The target was a DUF4406 domain-containing protein with the sequence: MPTENKFFATGVTLQAARANRVYVAGPMTGIADFNYPAFNAVADQLRALSYEVENPADHGIVEGAQWADYMAYDLTRLGLCGVIALLPEWEKSQGARLEVLIAERLGMTVVNAHDLVTREAV

The starting design was a 64-residue minibinder: SEEREIIKRPAAIILDVVPDLMRRIKAAIEELEEEDPEEQAAKIEDLRQLLENAREIYRALERL

Here is the predicted structure of the unmutated complex.
Amino acid sequence: MPTENKFFATGVTLQAARANRVYVAGPMTGIADFNYPAFNAVADQLRALSYEVENPADHGIVEGAQWADYMAYDLTRLGLCGVIALLPEWEKSQGARLEVLIAERLGMTVVNAHDLVTREAV
Amino acid sequence: SEEREIIKRPAAIILDVVPDLMRRIKAAIEELEEEDPEEQAAKIEDLRQLLENAREIYRALERL
Repeated sequence: MPTENKFFATGVTLQAARANRVYVAGPMTGIADFNYPAFNAVADQLRALSYEVENPADHGIVEGAQWADYMAYDLTRLGLCGVIALLPEWEKSQGARLEVLIAERLGMTVVNAHDLVTREAV
Repeated sequence: SEEREIIKRPAAIILDVVPDLMRRIKAAIEELEEEDPEEQAAKIEDLRQLLENAREIYRALERL
């Protein structure tokens, strides 16, 4: 039996699979608890709406990792997504700004997280 | 599949993009410097930091 579509369990294309996968981006450093509550709240809301969510807050604090190590890993997860959902004040984060620039170059949909969660709830 | 396989494919996609972004940031800095470096100093400093951060990320991606 051919297994060409085993990589896509339901027979959907890679582009279609990416359309339902959302990367959450926003500021972390300089905010209480690395802003994890805001990341986690959006991720929970999007998952409740049947999105697959890549949430950078999920990896937590990794001993020995530097900022660039977190960013490099997070960018590998961003590369699996078709949508980037932006938390408030993402423009003040160098990491989030780079993630948005990369997402735009990759042709991803760029949206405010609030708009995404409220639009689907209507 | 394997942890390395899952990371390697997306990393290759990002590695194609980051050098282009670094070139564009550098060109934007050069344009501002030719325009009015004193008046544009804050923007230039911001873009230089962004460029350096992109370089750090690129190095980290290469190690994956």

The site lay on target helices, where hydrophobic residues such as W67, M71, L75, L98, L101 and I102 were bordered by polar and charged ones, including D69, Q94, R97 and R105. The binder met this surface with both of its helices. Every structure and outcome described here was computed, and none was measured. Each step altered the best design so far, termed the reference, and was compared with it.

## Step 1: I6->V

The substitution I6->V in binder helix 1 left predicted binding about the same, and the reference was retained. I6 had only grazed target R77, and the shorter valine made no persistent contact, suggesting that the missing methyl group had contributed little.

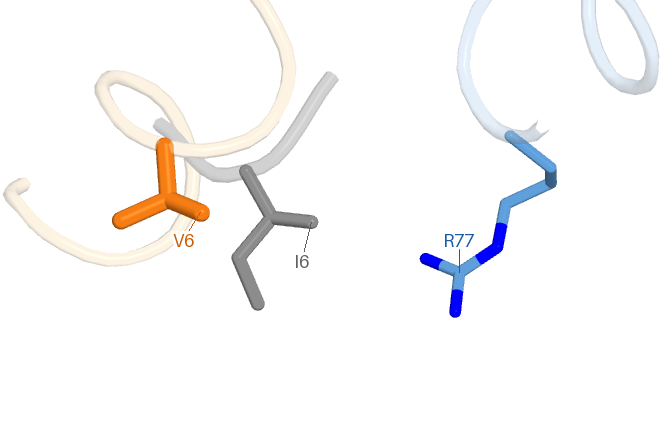
I6->V near target R77, with the old side chain in gray, the new one in orange and target residues in blue. The close-ups each come from a single predicted structure, whose polar contacts are dashed; the text counts only contacts that most of the models share.

## Step 2: L50->F

With L50->F in helix 2, predicted binding was far weaker, and the variant was discarded. Leucine had packed against target Q94, R97 and L98; phenylalanine kept these neighbors and also reached L101. In helix 1, binder I13 gained target L106 while binder V17 lost target I102. The rigid ring may have been too bulky to fit without shifting the binder.

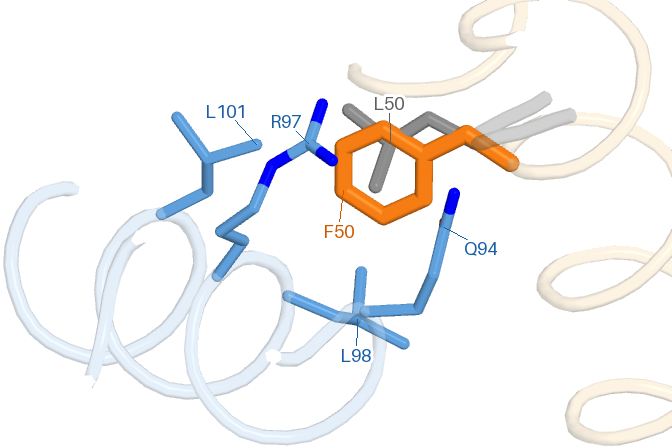
L50->F with target Q94, R97, L98 and L101.

## Step 3: I14->L

I14->L, in helix 1, outperformed the reference in silico and replaced it. Isoleucine had lain against target L75 and I102, whereas leucine lay against L75 and T76, and binder Q49 now met target Q94. Leucine is equally hydrophobic but branches farther from the backbone, which may have suited both this surface and the binder's helix.

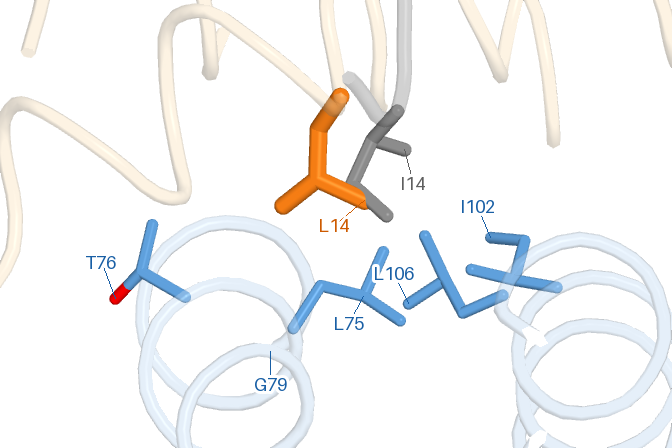
I14->L with target L75, T76, G79, I102 and L106.

## Step 4: R24->D and E56->D

Combining R24->D in helix 1 with E56->D in helix 2 gave stronger predicted binding, and both were carried forward. R24 had placed a positive charge near target R105; aspartate formed a salt bridge there instead, and binder L21 also came to rest against R105. Binder residue 56, which had brushed target W67 and A68, now brushed only A68. Turning repulsion into attraction was the likelier cause, although neither substitution was tested alone.

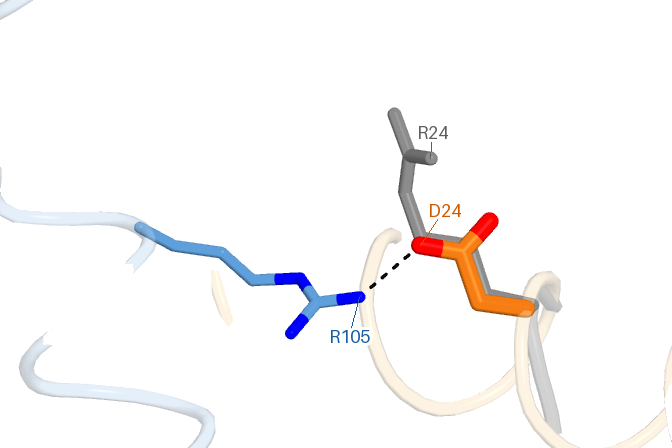
R24->D beside target R105.

## Step 5: D16->P

Predicted binding was essentially unchanged by D16->P in helix 1, which was not adopted. Neither residue had a lasting contact with the target, though binder I57 lost its packing against target L75. Proline usually disturbs a helix, and the contacts did not explain why it was tolerated.

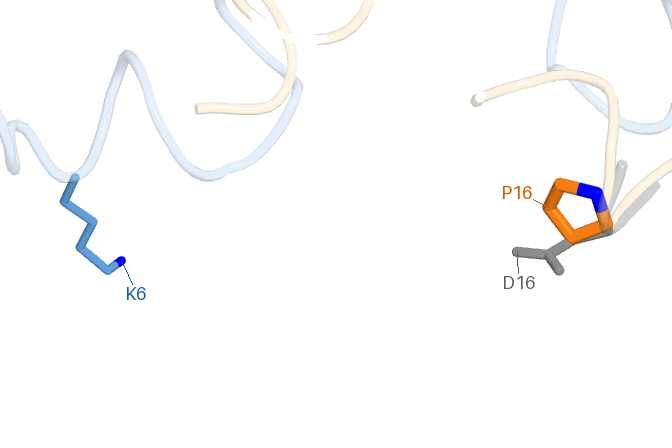
D16->P with target K6.

## Step 6: V17->M and A60->W

The variant carrying V17->M in helix 1 and A60->W in helix 2 underperformed severely in silico and was dropped. V17 had sat against target I102 and R105, and A60 against target A68. Afterwards the binder could not be placed reliably, so no new contacts could be assigned. Both side chains grew, and either or both may have crowded the interface.

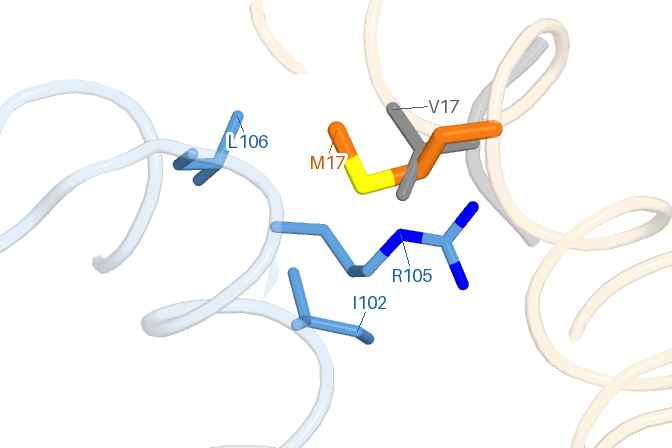
V17->M with target I102, R105 and L106.

## Step 7: L14->I and L21->Q

Together, L14->I and L21->Q in helix 1 made predicted binding much weaker, so the reference stood. The restored isoleucine kept target L75 but lost T76. L21 had covered target L101, I102 and R105, whereas glutamine engaged only L101, packing against it and hydrogen bonding to its backbone. Binder D20 gained target R105, and binder I57 lost target L75. Undoing step 3 probably cost something, and a polar amide on a hydrophobic patch may have added to the loss.

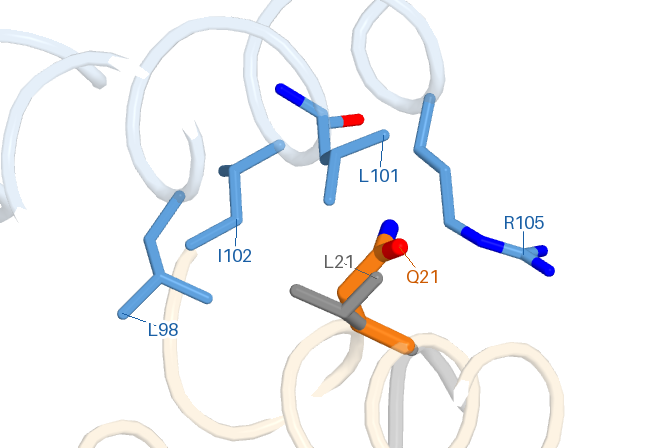
L21->Q with target L98, L101, I102 and R105.

## Step 8: P10->Q

Predicted binding was stronger after P10->Q in helix 1, and this variant became the reference. Glutamine packed against target T76, G79 and L80, just as proline had, while binder V17 lost target I102. The contacts therefore did not account for the gain. One possibility is that restoring a backbone NH steadied the helix where it crossed the target.

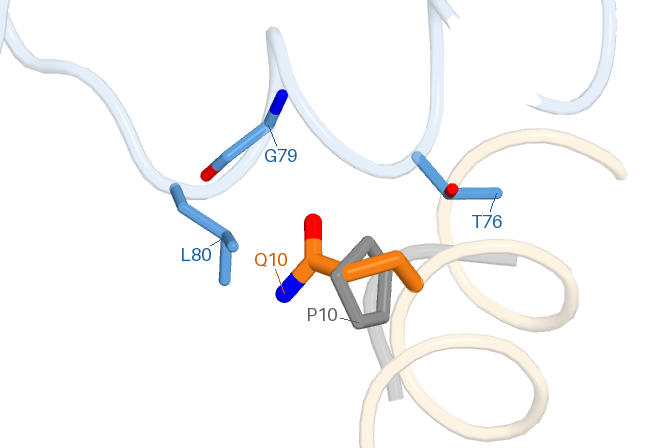
P10->Q with target T76, G79 and L80.

## Step 9: A11->R and D56->Y

A11->R in helix 1, paired with D56->Y in helix 2, performed on a par with the reference in silico, and neither was kept. Before and after, binder residue 11 only skimmed target T76, and residue 56 target A68. Both positions seemed peripheral enough to accommodate large side chains without benefiting from them.

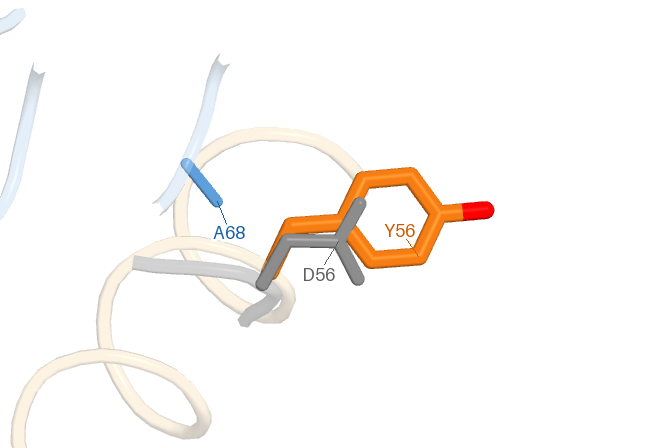
D56->Y near target A68.

## Step 10: D56->Q

The single substitution D56->Q in helix 2 made no appreciable difference to predicted binding, and aspartate remained. Glutamine had the same glancing contact with target A68, which suggested that a negative charge was not needed here.

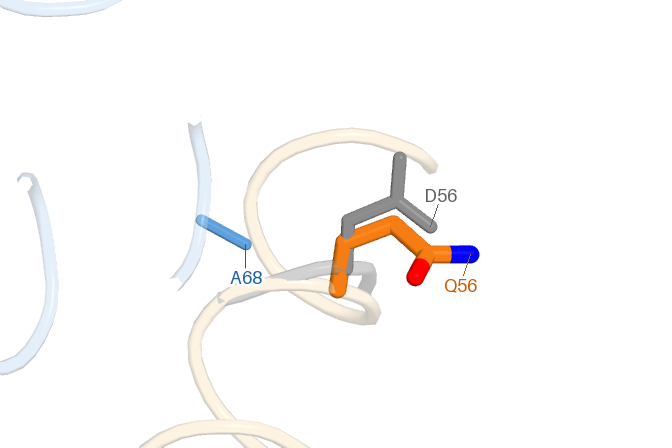
D56->Q near target A68.

## Step 11: A60->Y

A60->Y in helix 2 underperformed in silico and was set aside. Alanine had touched only target A68; tyrosine extended to D69 and A72 and hydrogen bonded to D69. However, binder L61 and L64 both lost target A72, and binder R63 lost its salt bridge to target D69. The ring appeared to gain its contacts by displacing its neighbors, consistent with the result for the tryptophan-containing pair in step 6.

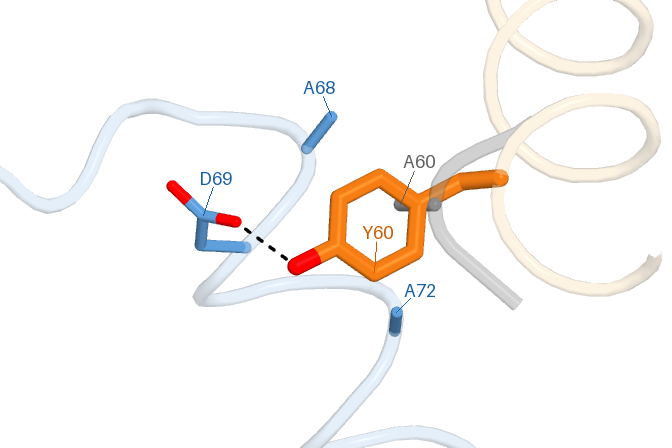
A60->Y with target A68, D69 and A72.

## Step 12: L64->Y

At the binder's C-terminus, L64->Y gave comparable predicted binding and was not taken forward. Tyrosine preserved leucine's packing against target A72 and added T76. Extra contact from a terminal residue outside the helix, and probably mobile, may have been worth little.

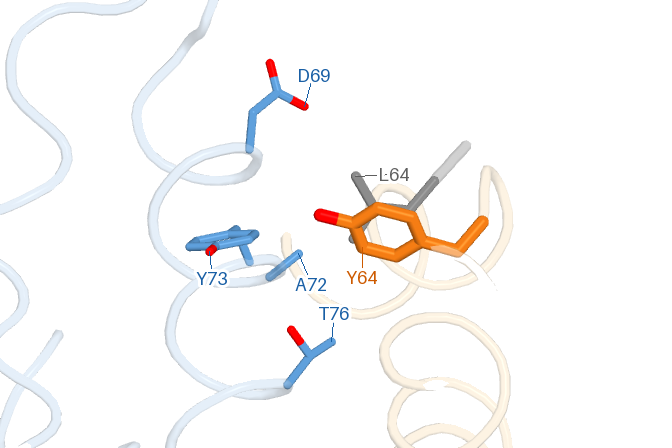
L64->Y with target D69, A72, Y73 and T76.

## Step 13: I7->S and L61->E

Predicted binding was far weaker with I7->S in helix 1 and L61->E in helix 2, and the reference was unchanged. I7 had packed against target Y73, whereas serine merely grazed T76. Glutamate stayed against target A72, like the leucine before it, but brought a charge to a nonpolar contact. Lost hydrophobic packing and the cost of partly burying a carboxylate were both plausible causes, and the pair could not separate them.

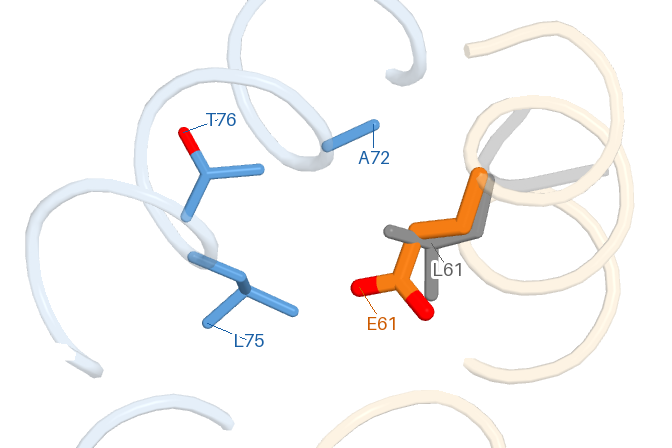
L61->E with target A72, L75 and T76.

## Step 14: I7->V

I7->V in helix 1 roughly matched the reference in silico without replacing it. Isoleucine's packing against target Y73 gave way to faint contact with Y73 and T76. Close packing on Y73 thus seemed dispensable, pointing toward L61->E in step 13, although serine is smaller and more polar than valine and may also have contributed.

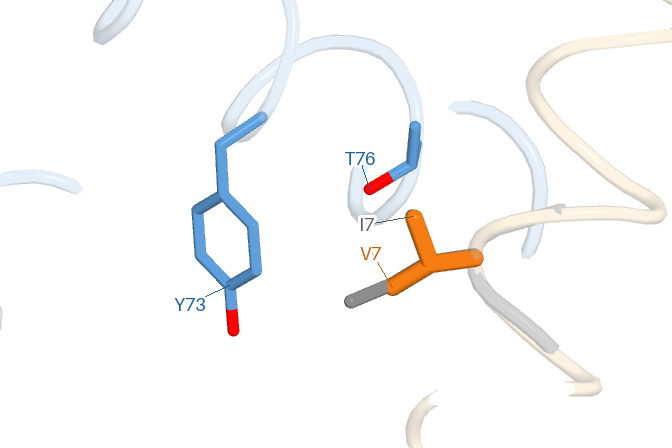
I7->V with target Y73 and T76.

## Step 15: L21->M and D24->E

Introducing L21->M and D24->E in helix 1 left predicted binding much as it was, and the reference was kept. Methionine held on to target L101 and I102 and exchanged R105 for L98, while glutamate maintained the salt bridge to R105. Preserving a hydrophobic residue and an acid apparently mattered more than their exact shapes.

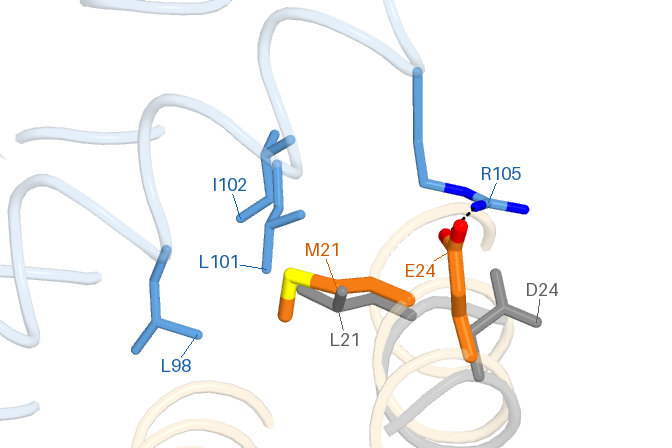
L21->M and D24->E with target L98, L101, I102 and R105.

## Step 16: L50->R

With L50->R in helix 2, the design underperformed in silico and was not retained. Leucine's packing against target Q94, R97 and L98 disappeared, as did its backbone hydrogen bond to Q94, and arginine sat near the like charge of R97. Binder I57 moved from target L75 toward A68 and L98, and binder L21 lost target I102. Repulsion and poorer packing probably both contributed; as with phenylalanine, a larger residue seemed to unsettle contacts elsewhere.

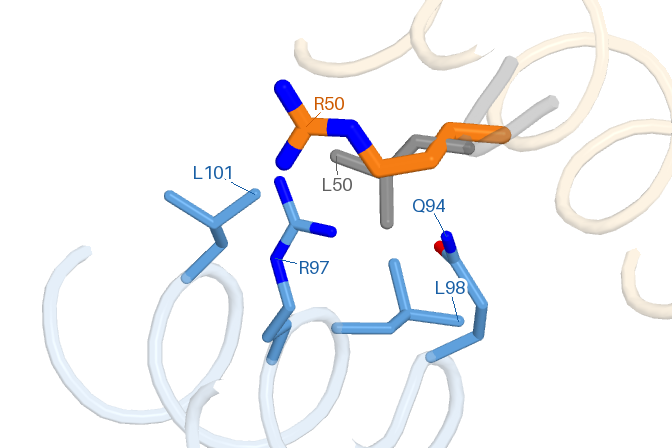
L50->R with target Q94, R97, L98 and L101.

## The resulting design

The best design overall was the reference established in step 8: SEEREIIKRQAAILLDVVPDLMRDIKAAIEELEEEDPEEQAAKIEDLRQLLENARDIYRALERL

It carried P10->Q, I14->L, R24->D and E56->D. It far outperformed the starting design in silico, and its interface was predicted with confidence.

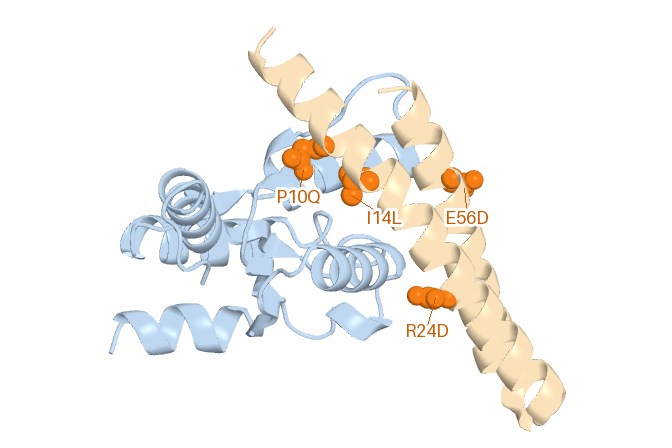
The final complex, with the target in pale blue, the binder in pale orange and side chains differing from the start as orange spheres.

The predictions favored medium-sized hydrophobic side chains at the center of the interface: leucine at binder position 14 against target L75 and T76, leucine or methionine at 21 against L101 and I102, and leucine at 50 against Q94, R97 and L98. Alanine was preferred to tyrosine at 60, opposite target A68, and glutamine to proline at 10. Evidence from paired substitutions also favored an acid at 24, facing target R105, and leucine at 61, against A72. Binder D46, N53, I57 and R63 engaged target R97, Q94, W67 and D69 but were never varied, while positions 6, 11, 16, 56 and 64 tolerated the replacements tried, and 7 accepted valine.

The predictions argued against aromatic bulk at binder positions 50 and 60, against positive charge facing target R97 and, less directly, against positive charge facing R105 or polar residues at 21 and 61. They favored a close fit with complementary charges over larger side chains that reached more of the target at the expense of existing contacts.